# A minibinder's strands against an ASCH domain protein

The starting design was a 63-residue minibinder that lay with its first three β-strands against an ASCH domain-containing protein from Myxococcaceae.

Target sequence: MSTERIRGLTLIRPWAWAIACAGKDVENRTWEPPRAMVGGWLAIHAGKKWDQDAADSIADTFGVQVPGESEQPSGVIIAVARLAGVVRDSESPWFGGPVGWTLDQVVQLPTPVACRGAQGLWTLPEPILERVHAGWAAARGARP

Starting binder: MLFFIKRGDRRYTIARFEENGIATFYVRVGGRLVYKVSIPVEDLDDDIHDRIVDAVERRAAAQ

Predicted structure:
Amino acid sequence: MSTERIRGLTLIRPWAWAIACAGKDVENRTWEPPRAMVGGWLAIHAGKKWDQDAADSIADTFGVQVPGESEQPSGVIIAVARLAGVVRDSESPWFGGPVGWTLDQVVQLPTPVACRGAQGLWTLPEPILERVHAGWAAARGARP
Amino acid sequence: MLFFIKRGDRRYTIARFEENGIATFYVRVGGRLVYKVSIPVEDLDDDIHDRIVDAVERRAAAQ
Repeated sequence: MSTERIRGLTLIRPWAWAIACAGKDVENRTWEPPRAMVGGWLAIHAGKKWDQDAADSIADTFGVQVPGESEQPSGVIIAVARLAGVVRDSESPWFGGPVGWTLDQVVQLPTPVACRGAQGLWTLPEPILERVHAGWAAARGARP
Repeated sequence: MLFFIKRGDRRYTIARFEENGIATFYVRVGGRLVYKVSIPVEDLDDDIHDRIVDAVERRAAAQ
């Protein structure tokens, strides 16, 4: 994970959980990410809002148990994912378009990192970035 | 945001985006875009996704 190309992305719960834990491999947006971010990394931030219809729909559609609102922390970075590419057509069940940001190399952080989110792609404050990178390294067991 | 609606053997995927008081819906079946509509946020209700799918199916029947 390159710390030079990492940005925060805030999602309504349980969508952050879906990326971190349920195999959601496409983020749906109306705009393309900056070209420099393709091949870069997203810090997946769980925001304060909760969408119960999303939770029910994920559970019904994918046959999984979705942790409830009281079980999903908010105001925290819970994972990092690589922004692998951009598509406008996909067979992924998670693709709704019109623009799909494809995600891979998802790593759940061992301890969620508390921080405030923002709209769009936002810059992590340096202390937050250091904690995210440390959590990523610990989760990957990255030793040369 | 994503929403999934099943009608018989068909599964609709609806992506909803809100900007400037307008909600825009992209409706797909099997990854193919079949309908797009924009509705003022103040006109949304709990049945909006079902009503959108009803409209999609009505359009398909008329073609």

On one side of the site, binder L2 rested on target W15 and W94, and binder M1 on target I12. Binder F4 met a target helix at S57, T61 and F62, with a backbone hydrogen bond to S57, and binder R11 also reached T61. On the other side, binder A15, F17, Y26 and R28 gathered around the target loop from F95 to P98.

All structures and effects described here came from computation, not experiment. Each mutant was built on, and compared with, the best design so far, called the reference. Changes always name binder residues.

## Around the target's glycine-containing loop

R28->K altered a third-strand arginine that lay against target F95 and G96 and hydrogen-bonded to the G96 backbone. The mutant was predicted to bind less avidly than the reference. It could not be placed reliably on the target, but lysine may have been a poor substitute for arginine's flat guanidinium group, which can stack and donate hydrogen bonds at once.

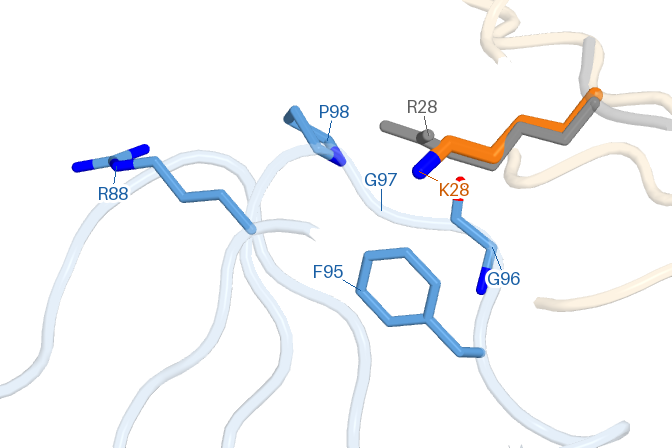
R28->K beside target R88 and F95 to P98, with the old side chain gray, the new one orange and target residues blue. In every panel, a dashed line is a polar contact in that particular model; only those that persist from model to model count as bonds in the text.

F17->Y added a hydroxyl to a second-strand ring that touched target N28, R29, T30, G97 and P98. The binder bearing it outperformed the reference in the calculations and took its place. Tyrosine kept most of that packing and hydrogen-bonded to the backbone of target G97. Glycine leaves its backbone accessible, and reaching it probably explained the gain.

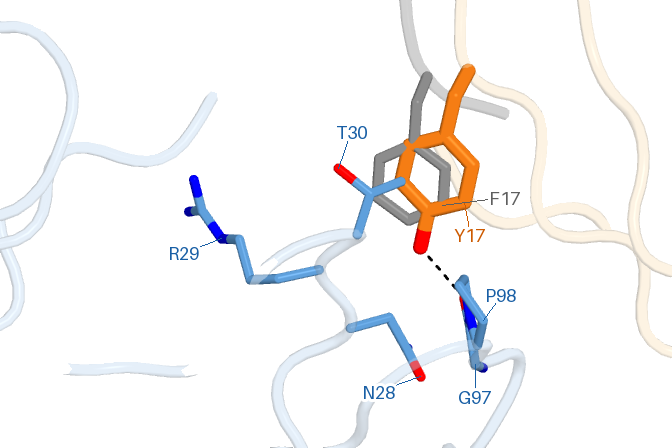
F17->Y among target N28, R29, T30, G97 and P98.

L2->R + Y26->V changed both the leucine on target W15 and W94 and the tyrosine on target P98. Relative to the reference, the pair greatly weakened the predicted association. No dependable binding geometry emerged. A charge in a nonpolar contact or the loss of a ring could each have contributed.

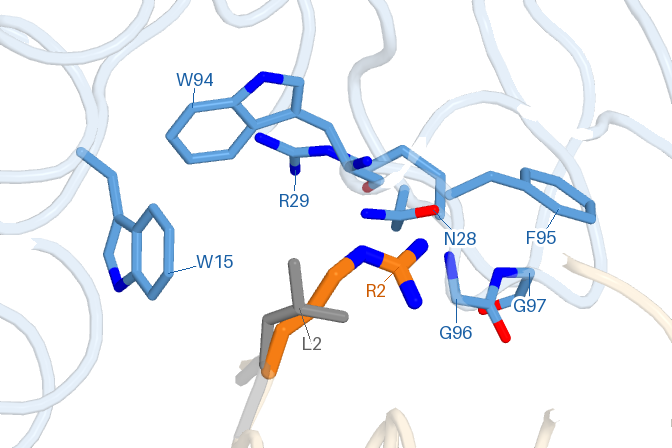
L2->R, laid onto the earlier design's pose, near target W15, N28 and W94.

Y17->W + V56->L enlarged the ring bonded to target G97 and altered a helix residue with no lasting target contact. The binder's modelled hold stayed about as it was, and neither change was kept. Tryptophan also bonded to the G97 backbone and lay on target N28, R29, T30 and P98, while binder L56 stayed clear. Either aromatic hydrogen-bond donor seemed able to serve here.

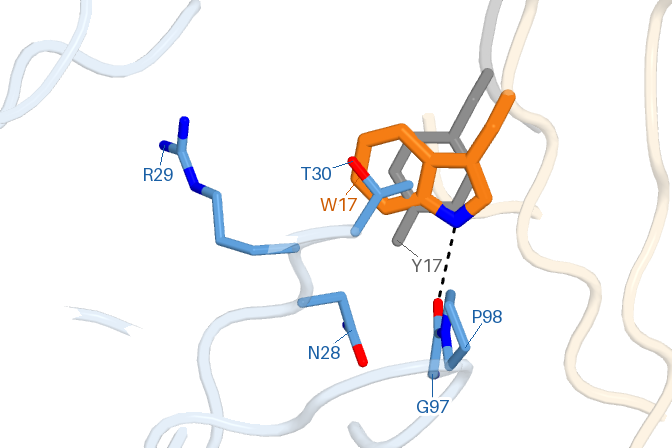
Y17->W beside target N28, R29, T30, G97 and P98.

## The target helix and the neighboring loop

F4->M put a flexible chain in place of the first-strand ring on target S57, T61 and F62. Afterward, the binder was expected to bind far more loosely. Methionine still reached target T61, F62 and W94, with a backbone hydrogen bond to S57. The contacts alone did not explain the loss, though a rigid ring may fill this space better.

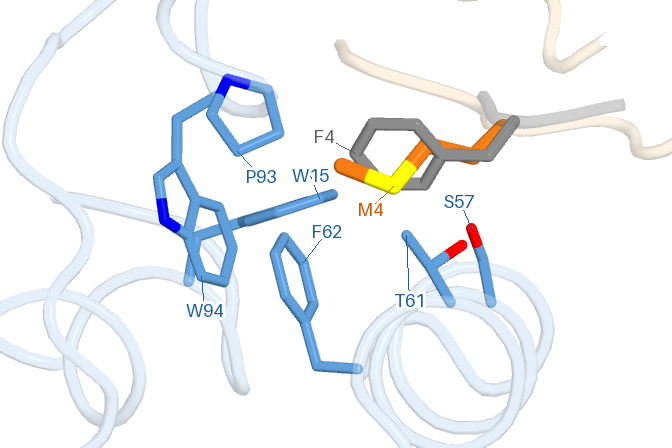
F4->M near target S57, T61, F62 and W94.

F4->D + Y17->Q replaced the ring on the target helix and the ring at target G97 with polar side chains. This variant lost much of its predicted affinity, and the model found no convincing placement. Stripping aromatic surface from both sides of the site was the likely cause, although the two effects could not be separated.

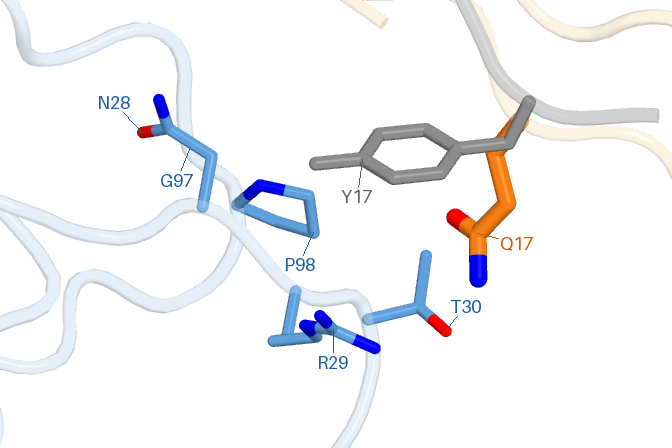
Y17->Q, laid onto the earlier design's pose, near target R29, T30, G97 and P98.

G30->K gave a side chain to a binder loop position with no consistent target contact. The mutant was predicted to bind much as the reference did and was not kept. The lysine only grazed target S90 and E91, and a loose approach between opposite charges probably counted for little in water.

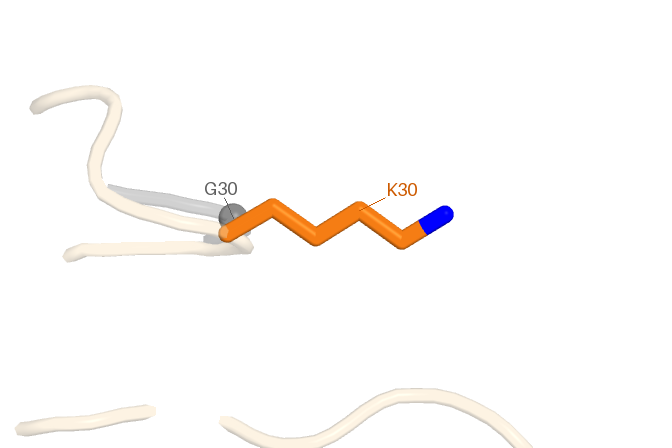
G30->K, with no target residue near enough to draw.

T13->H enlarged a second-strand residue that brushed target P93, F95 and G96. The binder bearing it underperformed the reference by a wide computed margin. Yet histidine pressed against target P93 and hydrogen-bonded to the F95 backbone. Added contact need not help: the ring may have crowded the loop, or the strand may have missed threonine's β-branching.

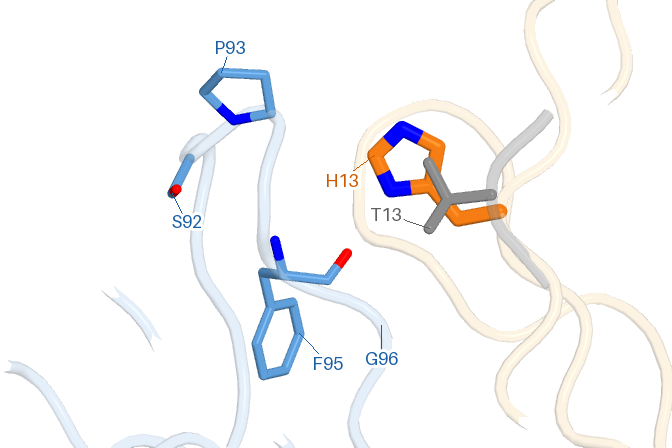
T13->H beside target S92, P93, F95 and G96.

## Across the binder's sheet

Y26->V + V37->D removed the ring on target P98 and put a charge at a fourth-strand position outside the interface. Together they sharply weakened the modelled association, leaving no trustworthy pose. Besides the lost ring, aspartate is a poor strand former and might have unsettled the sheet.

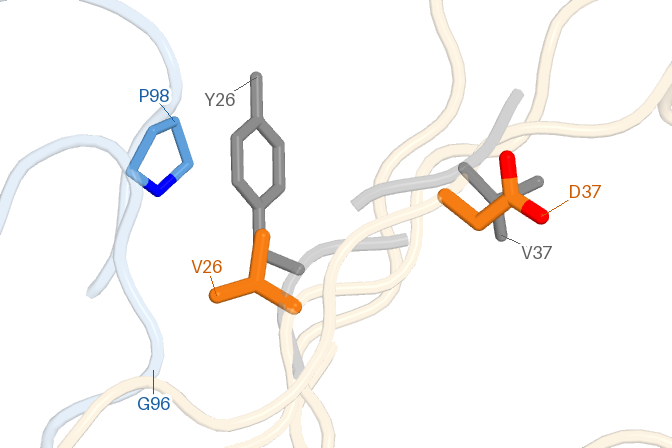
Y26->V + V37->D, with target G96 and P98.

L2->Y + A15->S altered the leucine on target W15 and W94 and the alanine against target G96. The predicted hold became far looser, and the new contacts could not be established. Both changes added bulk and a hydroxyl to nonpolar contacts, so either might have been responsible.

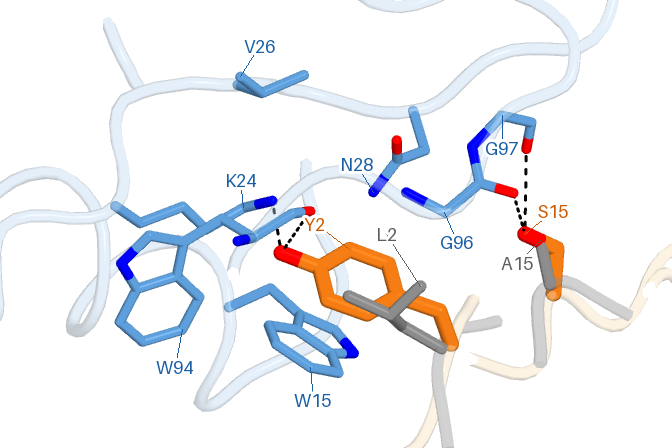
L2->Y + A15->S near target W15, N28, W94 and G96.

L2->F + R11->K exchanged that same leucine along with the arginine on target T61. After these changes, the binder was expected to bind much more loosely. Its position on the target was uncertain. Since hydrophobicity and charge were preserved, side-chain shape was the likelier problem.

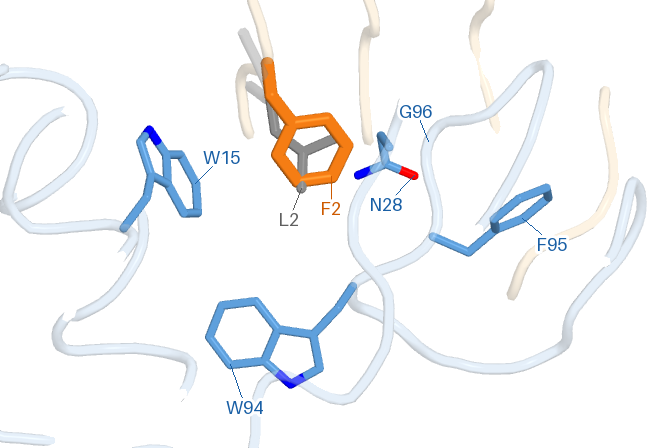
L2->F near target W15, N28, W94, F95 and G96.

F4->S shrank the residue on target S57, T61 and F62 to a small polar one. The variant suffered a large loss of predicted affinity and had no well-defined pose. Serine presumably left the helix's hydrophobic patch uncovered.

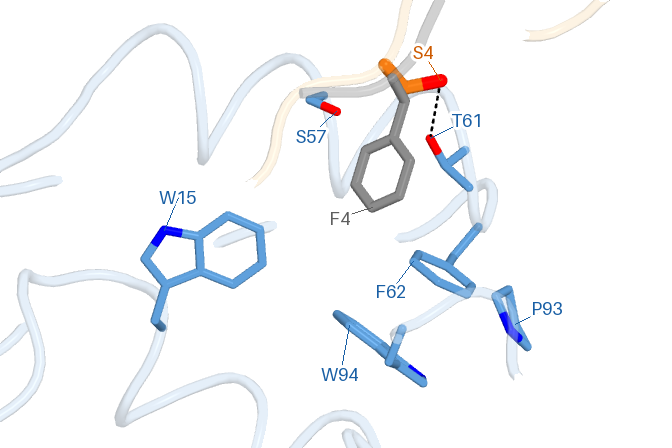
F4->S facing target S57, T61, F62 and W94.

Y26->V, this time alone, removed the third-strand ring from target P98. The mutant was predicted to bind far less avidly than the reference and could not be positioned with confidence. Aromatic rings stack well on proline, which valine probably could not reach. This change alone could have accounted for both earlier losses that included it.

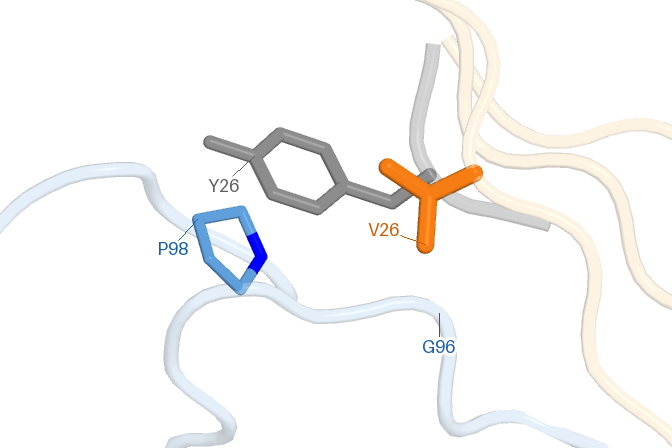
Y26->V beside target G96 and P98.

## On and off the contact face

T13->V + Y35->E changed the threonine skimming target P93, F95 and G96, plus a fourth-strand tyrosine with no lasting target contact. This binder outperformed the reference in the calculations, and both changes were carried forward. Valine skimmed the same residues and glutamate stayed off the target, so the contacts offered no explanation. Valine keeps threonine's shape without the hydroxyl, which might suit this loop, but neither change was tested alone.

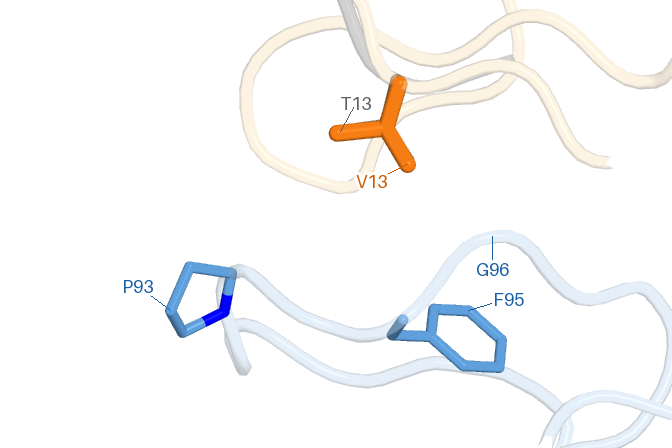
T13->V next to target P93, F95 and G96.

Y17->Q removed a ring that, in the new reference, lay on target N28, R29, T30, G97 and P98 and bonded to the R29 and G97 backbones. It greatly weakened the predicted association, and no reliable complex emerged. Glutamine can donate hydrogen bonds, so the missing ingredient was probably the aromatic surface shared by phenylalanine, tyrosine and tryptophan.

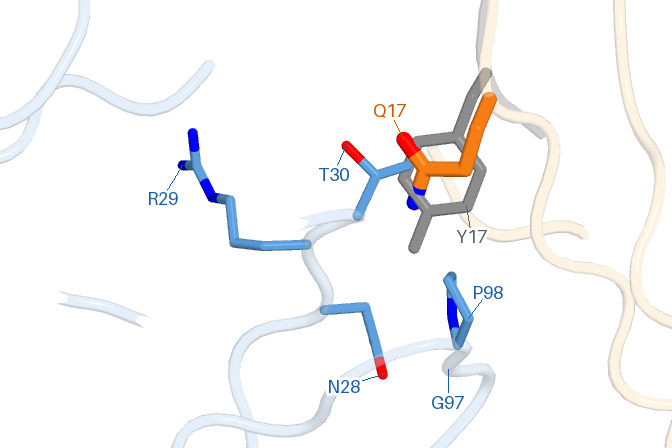
Y17->Q among target N28, R29, T30, G97 and P98.

F25->I altered a third-strand residue that made no sustained contact with the target. It left the binder's modelled hold tighter, and the mutant became the reference. Isoleucine did not engage the target either, so any benefit was presumably indirect. A β-branched residue may have steadied the strand carrying binder Y26 and R28.

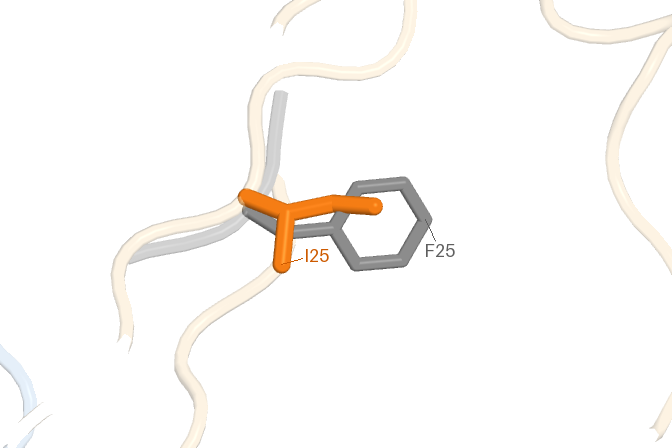
F25->I, with no target residue close enough to show.

F4->Y added a hydroxyl to the ring now nestled against target S57, T61, F62 and W94. Afterward, the binder was expected to bind far more loosely. Tyrosine retained T61 and F62 and hydrogen-bonded to the backbone of target P93, but lost its packing on S57 and W94. Accommodating the hydroxyl may have pulled the ring from its seat.

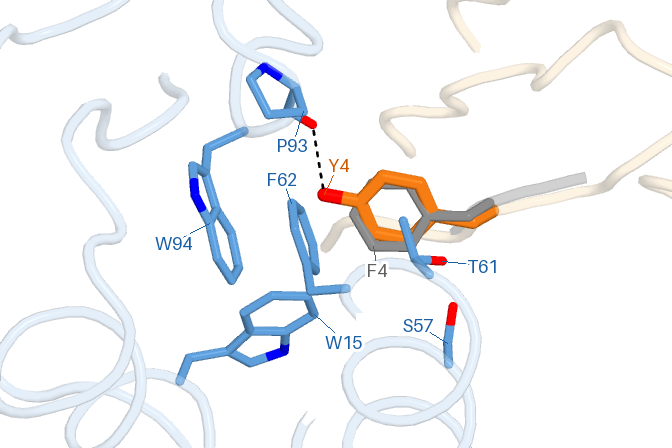
F4->Y near target S57, T61, F62, P93 and W94.

R11->N shortened a side chain that lay on target T61 and P93. The variant roughly kept its predicted affinity, and the reference stood. Asparagine made no steady contact, suggesting that the arginine contributed little. That also pointed, without proof, to L2->F as the costly half of L2->F + R11->K.

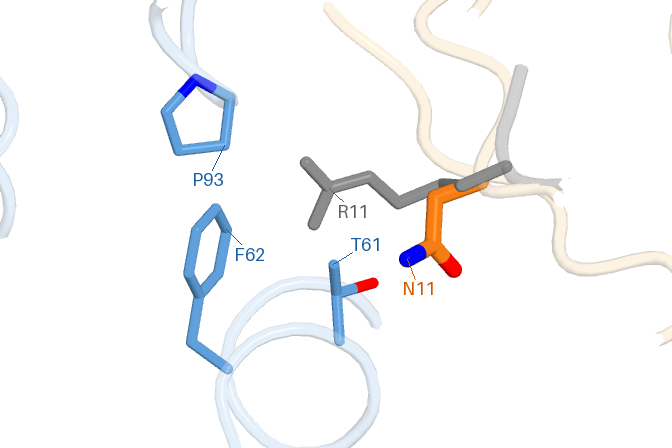
R11->N near target T61, F62 and P93.

## The interface as a whole

The best design carried T13->V + F17->Y + F25->I + Y35->E. It ranked far above the start in the predictions, and its interface was modelled with confidence.

Best binder: MLFFIKRGDRRYVIARYEENGIATIYVRVGGRLVEKVSIPVEDLDDDIHDRIVDAVERRAAAQ

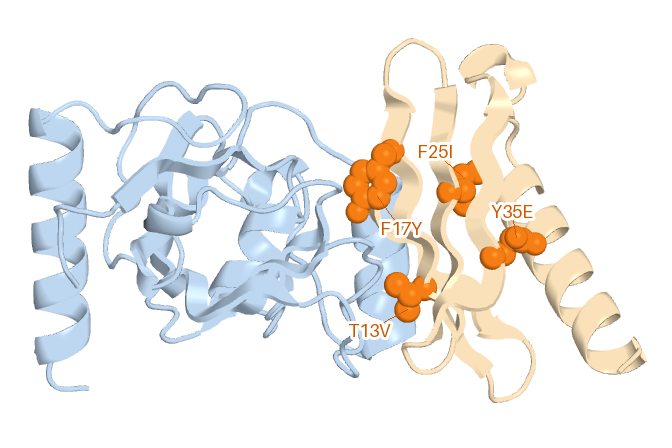
The whole final complex, with the target pale blue, the binder pale orange and side chains that differ from the start as orange spheres.

The predictions favored three aromatic anchors on the binder. Position 4 needed phenylalanine against the target helix and W94, with methionine, serine and even tyrosine faring far worse. Position 17 did best with a ring able to hydrogen-bond to the target G97 backbone, either tyrosine or apparently tryptophan. Position 26 favored tyrosine over valine on target P98.

Around those anchors, the models preferred arginine to lysine at binder position 28, and a small β-branched residue to histidine at 13. Binder L2 and A15 seemed best retained, though they were changed only in pairs, while positions 11 and 30 showed some tolerance. Away from the target, isoleucine was favored at 25. The main things to avoid were removing an anchor ring and adding bulk to a snug contact, even when the larger side chain offered a new hydrogen bond; the ring at 17 was the one anchor shown to have room to grow.